Researcher: The target is a STAS domain-containing protein from Leptospira: MNPIQRYERFEIKRNRQSTEVTPLISSFDEVTLDELKSVLALLFYQSNLHVKINLHEIKVLPLPAAMKLISFAFDLRLKNRTLVISGASVSLKKLIQFYRMDKVILVLS

The starting binder is a nanobody: QLQLVESGGGLVQPGGSLRLSCEASGFTVSSYLMAWYRQAPGKQRELVAFIISSGSTEYADSVKGRFTISRDNAKNTVYLQMNSLRPEDTAIYYCAKLPGYGTPRLDPYWGKGTPVTVSS

Predicted complex (target, then binder):
């Protein structure tokens, strides 16, 4: 029997084509960044599917979170996988572009 | 030499349908992430839909349920079926090939574009 891991600040939805993770908070503090690390590790080792992160609740994306997502995107690409961002507001998309995250992460409009 | 040729754009009334085609040469579409982007006047080019080598697809929220990306590997062609078109879908639509998975950067190779106008 495979254990089910619950995360307080993230919802994980799995389907046959992708794994979608949704932060349930509006910004990333230290605790949320530590939990993000654990979530990303789970998503990396538990599946071969592309990963979609839905940022619809996020209003602020601090640089440490952006760097973790960029690093995760690189790791996925080495395994023939892709990180996808969905649900980002117009202002958040501008921040993503400023961080140059769109150079390594697919950003759905 | 790589080439992407989009076709099927045009003028259509709201609620109408169009099927865009992207014929590729110089590479095999089923080996890459293939995407449709669009660019409205005065706006940045935005990702609309993509299909990966396995056949899995993703869509922007604004087009889910209305647009379908598909491919025909025998014709080396990617399609975008656009139903229930709205005026806000008016844009130049671009087919794109993303780099191979061993490359971390996502610098698209762009087609020439095909214009779509949705208006009465």
């Amino acid at each position: 029997m495979n254990p089910i891991q619950r995360y307080e600040r993230f919802e994980i939805k799995r389907n046959r084509q992708s794994t979608e993770v949704t932060p349930l908070i509006s910004s990333f503090d230290e605790v949320t960044l530590d939990e993000l690390k654990s979530v990303l590790a789970l998503l990396f080792y538990q599946s071969n599917l592309h990963v979609k992160i839905n940022l619809h609740e996020i209003k602020v994306l601090p640089l440490p979170a952006a760097m973790k997502l960029i690093s995760f995107a690189f790791d996925l690409r080495l395994k023939n996988r892709t990180l996808v961002i969905s649900g980002a507001s117009v202002s958040l998309k501008k921040l993503i572009q400023f961080y140059r995250m769109d150079k390594v992460i697919l950003v759905l409009s | 030499q790589l080439q992407l040729v989009e076709s099927g754009g045009g003028l259509v009334q709201p609620g109408g349908s169009l099927r865009l085609s992207c014929e590729a040469s110089g590479f095999t579409v089923s080996s890459y992430l293939m995407a449709w982007y669009r660019q409205a006047p005065g706006k940045q080019r935005e990702l609309v839909a993509f299909i990966i080598s396995s056949g899995s697809t993703e869509y922007a929220d604004s087009v889910k349920g209305r647009f379908t990306i598909s491919r025909d590997n025998a014709k080396n062609t990617v399609y975008l079926q656009m139903n229930s078109l709205r005026p806000e879908d008016t844009a130049i639509y671009y087919c794109a090939k993303l780099p191979g998975y061993g490359t971390p950067r996502l610098d698209p190779y762009w087609g020439k574009g095909t214009p779509v106008t949705v208006s009465s």

Where does it sit?

Modeller: Its CDR2 lies by target Gln17, His50 and Lys52, and its CDR3 meets the helix carrying target Phe74 and Arg77. Framework and loop residues gather around target Leu106. Numbering is sequential along each chain, with no antibody scheme. Every structure and effect on binding here comes from computation, not measurement.

Researcher: Each round edits the parent sequence, meaning the best binder so far. What about Glu58 to Ile?

Modeller: Glu58, in CDR2, hydrogen-bonds to target Ser18 and His50 and forms a salt bridge with target Lys52. The edit is predicted to destabilize the complex severely. The variant cannot be placed reliably, so its contacts are unknown, but losing the charge that pairs with the lysine is a plausible cause.

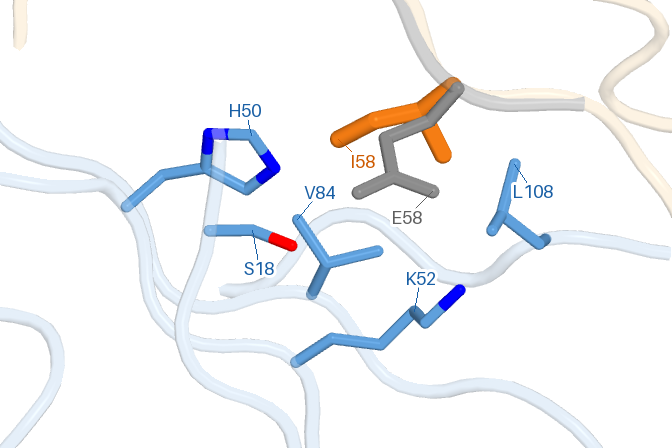
Glu58 to Ile, overlaid on the parent's pose near target Ser18, His50 and Lys52, with the old side chain gray, the new one orange and target residues blue. Dashes in these pictures mark polar contacts in a single prediction; the text counts only contacts that most of the models share.

Researcher: And Ser56 to His, in the same loop?

Modeller: Ser56 rests against target Gln17. This edit is predicted to be neutral, so the parent sequence stays. Histidine keeps the contact and adds a hydrogen bond to that glutamine, while binder Glu58 loses its bond to target Ser18. The two changes may offset each other.

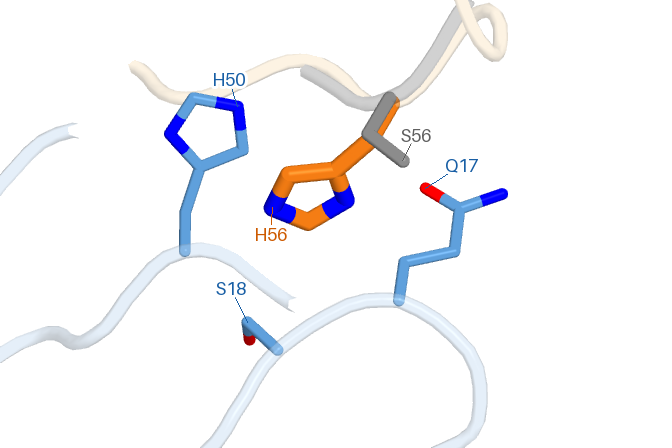
Ser56 to His, with target Gln17, Ser18 and His50.

Researcher: What does the binder's Leu106 to Val do?

Modeller: This CDR3 leucine nestles against target Arg77 and the stretch from Lys103 to Leu106, with a backbone hydrogen bond to target Lys103. The variant is a far poorer predicted binder. No trustworthy arrangement of the complex emerges. Valine is shorter and branches closer to the backbone, so it may fail to fill the space.

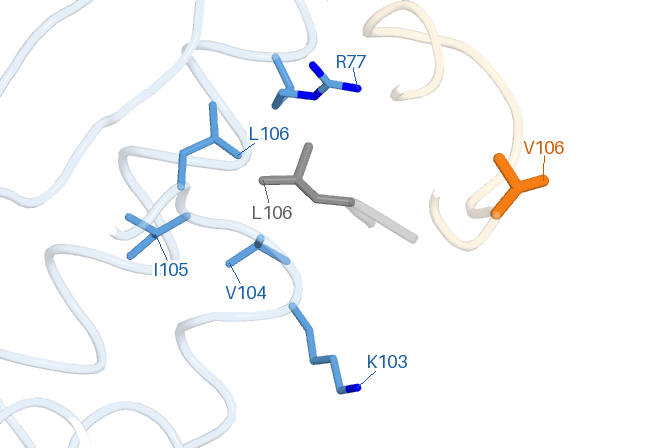
Binder Leu106 to Val, overlaid on the parent's pose, with target Arg77 and Lys103 through Leu106.

Researcher: How does Ile52 to Trp fare?

Modeller: Ile52, in CDR2, only grazes target His50. The edit is predicted to stabilize the complex and enters the parent sequence. Tryptophan spreads across target Gln17, His50, Thr82 and Val84, and binder Ser54 gains a hydrogen bond to that glutamine. The broad ring probably covers surface that isoleucine cannot reach, outweighing the contacts lost with target Ser18 and Lys103.

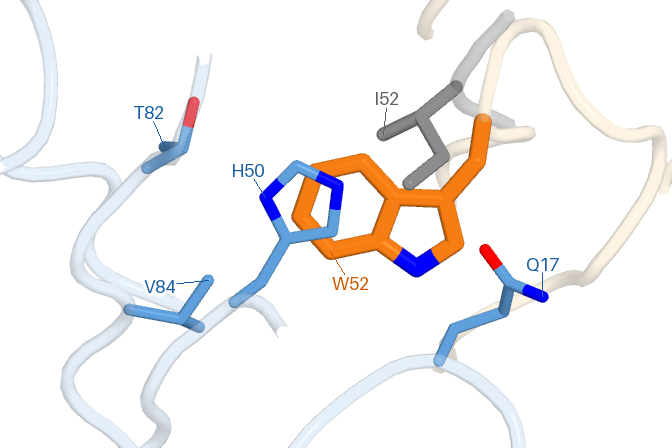
Ile52 to Trp, with target Gln17, His50, Thr82 and Val84.

Researcher: What about Pro104 to Leu, in CDR3?

Modeller: Pro104 leans on target Phe74. The leucine variant is a better predicted binder and becomes the parent sequence. Leucine keeps that contact and also reaches target Arg77 and Leu78. Fuller hydrophobic coverage of the helix is the likely reason, though releasing proline's backbone constraint could contribute.

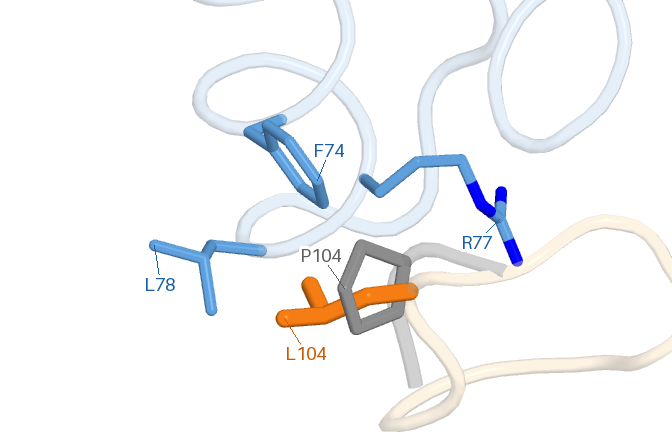
Pro104 to Leu, with target Phe74, Arg77 and Leu78.

Researcher: Back in CDR2, what comes of Ser54 to Gly?

Modeller: Ser54 touches target Gln17 and hydrogen-bonds to it. The edit is predicted to be beneficial and is carried forward. Glycine itself hardly meets the target, but the backbone of binder Gly55 and both backbone and side chain of binder Ser56 now bond to that glutamine. Glycine's flexibility probably lets the turn settle around it.

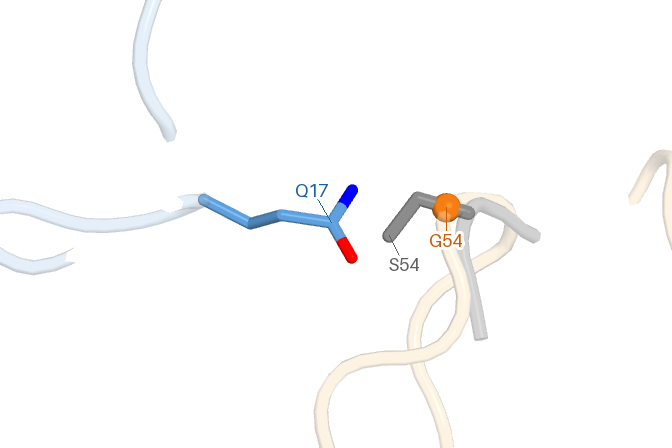
Ser54 to Gly, beside target Gln17.

Researcher: And Leu104 to Gln?

Modeller: Leu104 covers target Phe74, Arg77 and Leu78. Glutamine is predicted to be strongly deleterious, so leucine stays. The new side chain still meets target Phe74 and Leu78 but no longer lies against Arg77, although binder Thr103 gains a hydrogen bond to that arginine. A polar amide probably suits this greasy patch poorly.

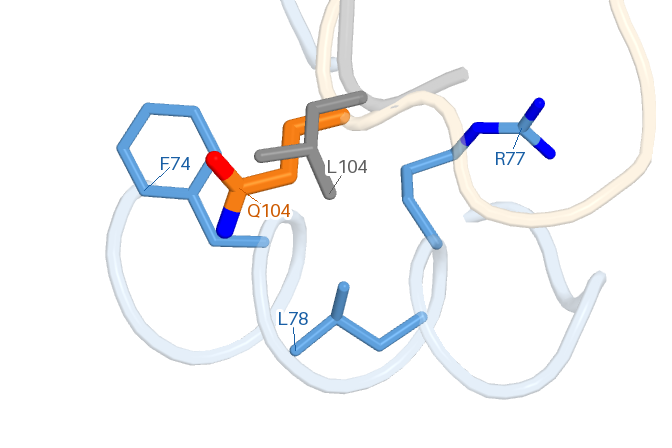
Leu104 to Gln, with target Phe74, Arg77 and Leu78.

Researcher: What happens with Trp52 to Leu?

Modeller: Trp52 spans target Gln17, His50, Thr82 and Val84. The result is a much poorer predicted binder. Leucine reaches only the histidine, and binder Gly55 and Ser56 lose their hydrogen bonds to target Gln17. Like isoleucine, it seems too small for this surface, and the ring may also help support the neighbouring turn.

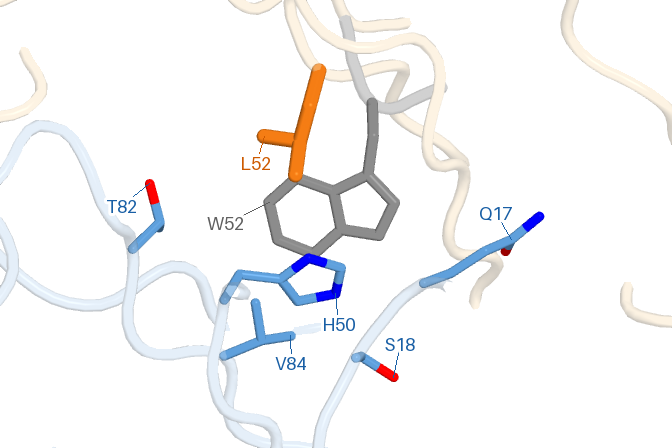
Trp52 to Leu, with target Gln17, His50, Thr82 and Val84.

Researcher: What about Ser53 to Ile, next door?

Modeller: Ser53 makes only glancing contact with target Gln17. The edit is predicted to be neutral and is not kept. Isoleucine finds no consistent partner on the target, while some CDR3 contacts rearrange. This position apparently contributes little to the interface.

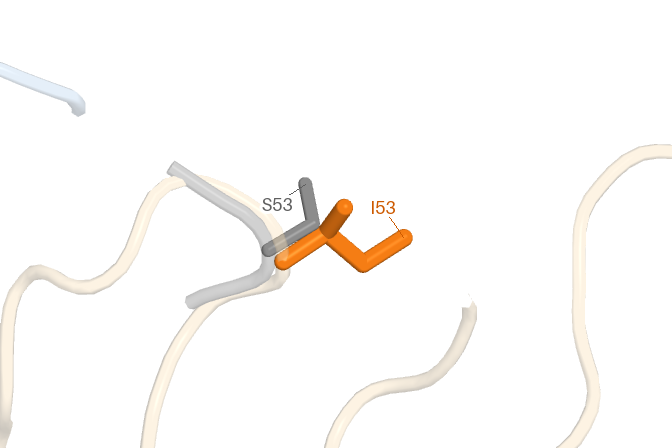
Ser53 to Ile, with no target residue near enough to be drawn.

Researcher: How does the round with Gly54 to Asp go?

Modeller: Gly54 just brushes target Arg16 and Gln17. Aspartate is predicted to destabilize the complex. It touches and hydrogen-bonds to the glutamine, much as serine does, but the bonds from binder Gly55 and Ser56 disappear. A direct bond from position 54 seems a poor trade for those of its neighbours.

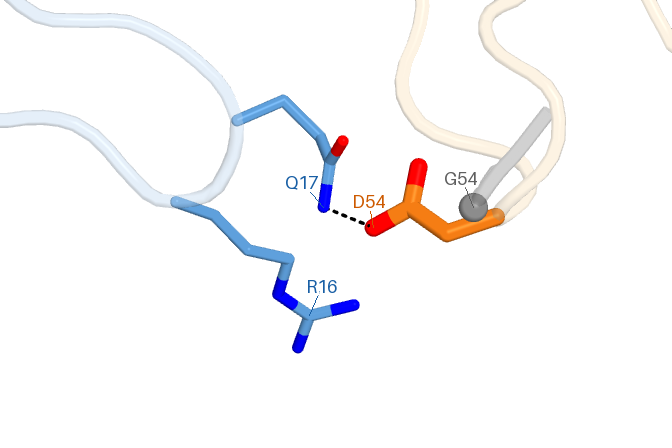
Gly54 to Asp, with target Arg16 and Gln17.

Researcher: And Gly54 to Tyr?

Modeller: Starting from the same lightly touching glycine, this edit is predicted to be strongly deleterious. Tyrosine lies against target Gln17 and His50, but that glutamine loses its contact with binder Trp52 and its bonds to the turn's backbone. Serine, aspartate and tyrosine all trail glycine, suggesting that a side chain here disturbs the loop's fit.

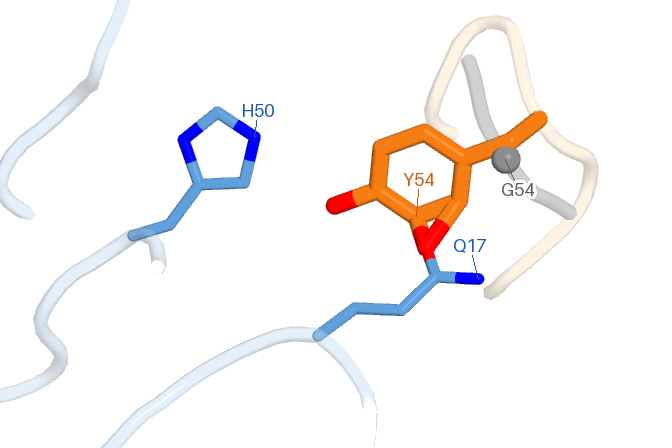
Gly54 to Tyr, with target Gln17 and His50.

Researcher: What does Arg105 to Glu do in CDR3?

Modeller: Arg105 sits near target Lys103, another positive charge. Reversing the charge is predicted to destabilize the complex greatly. Glutamate forms no salt bridge with the lysine and only skims target Arg77. Farther away, binder Leu47 loses a backbone bond to target Ser109, and binder Trp52 loses contact with target Thr82. The local contacts do not explain the outcome, though the arginine may help shape its loop.

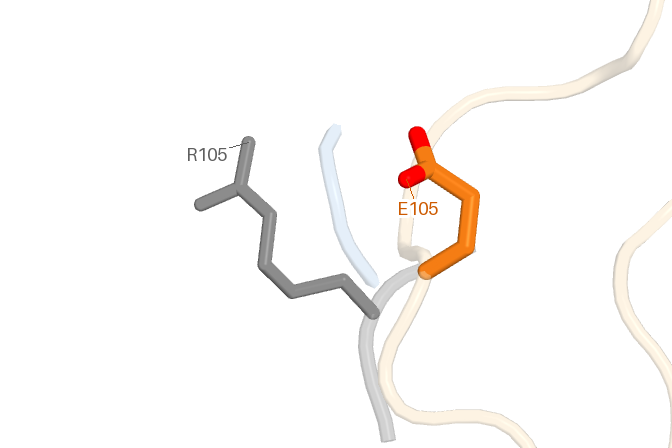
Arg105 to Glu, with the parent overlaid on the variant's pose and no target residue near enough to be drawn.

Researcher: What about Ser56 to Arg?

Modeller: Ser56 now holds target Gln17 through backbone and side-chain hydrogen bonds. The arginine variant is a far poorer predicted binder. It still touches the glutamine but brings a positive charge near target Arg16. The binder shifts, losing backbone bonds to target Gln17 and Ser109. Histidine is tolerated in the starting sequence, so charge repulsion seems a likelier cause than added size alone.

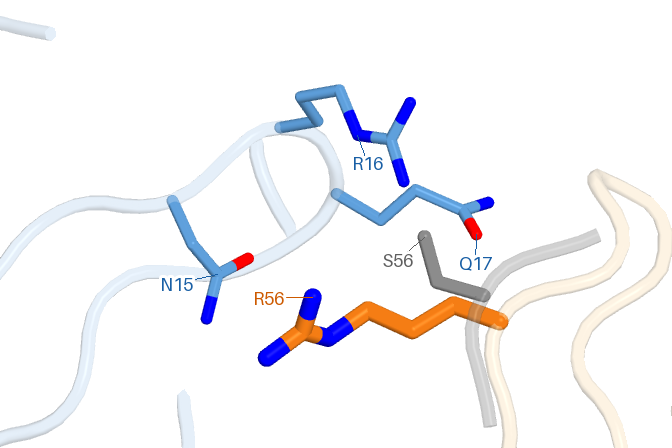
Ser56 to Arg, with target Asn15, Arg16 and Gln17.

Researcher: How does Leu104 to Phe compare?

Modeller: Leu104 sits on target Phe74, Arg77 and Leu78. The swap is predicted to be neutral, and the parent sequence keeps leucine. Phenylalanine meets the same residues. Taken with proline and glutamine, this suggests that the patch favors a hydrophobic side chain with enough reach, whether aromatic or not.

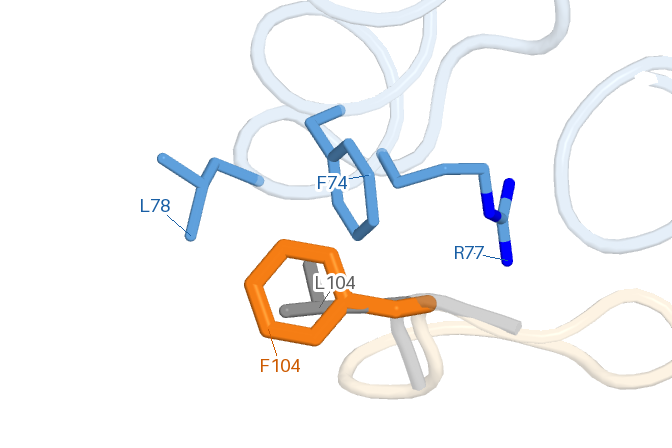
Leu104 to Phe, with target Phe74, Arg77 and Leu78.

Researcher: And Thr103 to Tyr?

Modeller: Thr103, in CDR3, hydrogen-bonds through its backbone to target Arg77. The variant is neither a better nor a poorer predicted binder, so threonine stays. Tyrosine makes the same bond, which presumably depends little on the side chain.

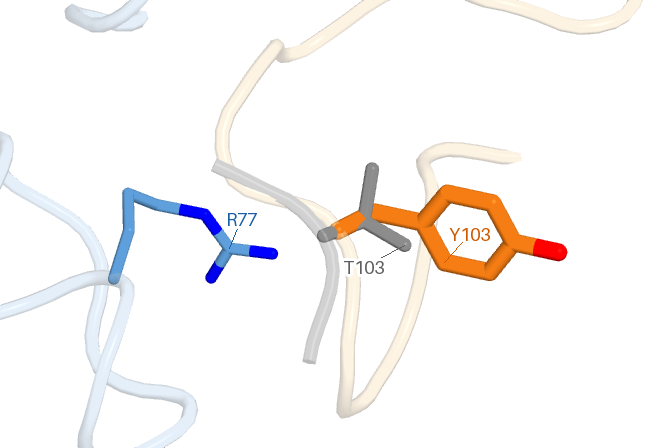
Thr103 to Tyr, beside target Arg77.

Researcher: What comes of the binder's Leu106 to Trp?

Modeller: The leucine contacts target Arg77, Val104, Ile105 and Leu106, with its backbone bonded to target Lys103. Tryptophan is predicted to be highly deleterious. Yet it keeps those contacts, presses on target Thr82 and Lys103, and hydrogen-bonds to the backbone of target Val104. Binder Leu33 does lose touch with target Leu106, but the contacts alone hardly explain the result. With valine also disfavored, the site may need leucine's particular size and shape.

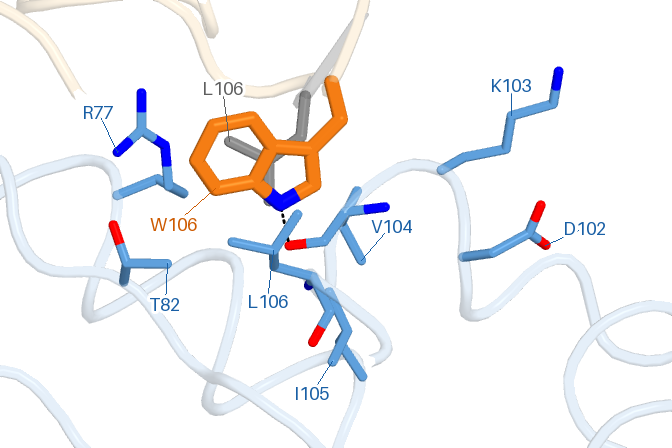
Binder Leu106 to Trp, with target Arg77, Thr82 and Asp102 through Leu106.

Researcher: What about Leu33 to Phe, in CDR1?

Modeller: Leu33 rests on target Leu106. The edit is predicted to destabilize the complex substantially. Phenylalanine meets target His50 and Thr82 instead, and binder Trp52 loses its contact with that threonine. The ring may compete with the tryptophan for the same surface while giving up leucine's own contact.

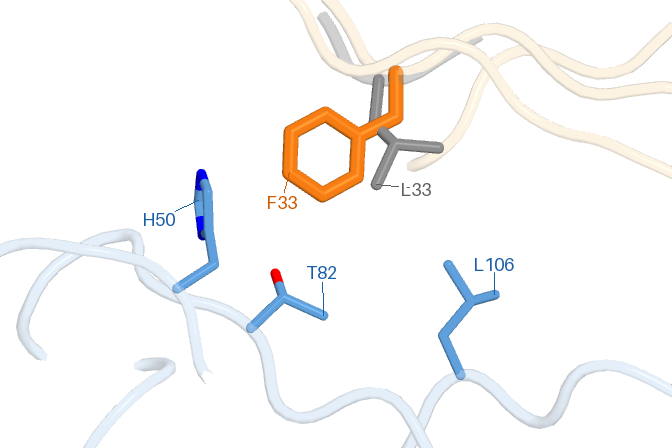
Leu33 to Phe, with target His50, Thr82 and Leu106.

Researcher: Which design comes out best overall?

Modeller: The one carrying Ile52 to Trp, Ser54 to Gly and Pro104 to Leu. It is a far better predicted binder than the start, with a confidently modelled interface: QLQLVESGGGLVQPGGSLRLSCEASGFTVSSYLMAWYRQAPGKQRELVAFIWSGGSTEYADSVKGRFTISRDNAKNTVYLQMNSLRPEDTAIYYCAKLPGYGTLRLDPYWGKGTPVTVSS

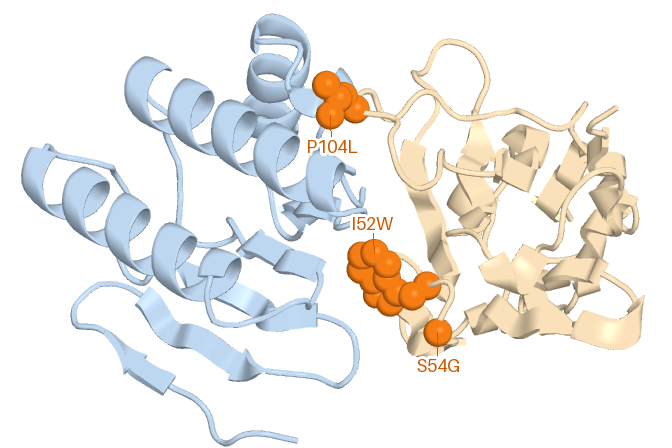
The final complex, with the target pale blue, the binder pale orange and the side chains that differ from the start as orange spheres.

Researcher: So what does this target want from a binder?

Modeller: In CDR2, the predictions favor tryptophan at 52 to cover target His50, Thr82 and Val84, and glycine at 54, which appears to let the turn bond to target Gln17. They also favor keeping glutamate at 58, opposite target Lys52. In CDR3, they favor leucine or phenylalanine at 104 against the target helix, arginine over glutamate at 105, and leucine at 106, alongside backbone bonds to target Arg77. Binder Leu33 is best retained against target Leu106, which binder Leu47 and Phe50 also cover, though those two are untested. Binder positions 53 and 103 look tolerant.

The predictions disfavor smaller aliphatic residues at binder position 52, side chains at 54, positive charge at 56, a polar residue at 104, an aromatic ring at 33, and either shrinking or enlarging 106. An added contact seems to help only when it preserves the fit of the residues around it.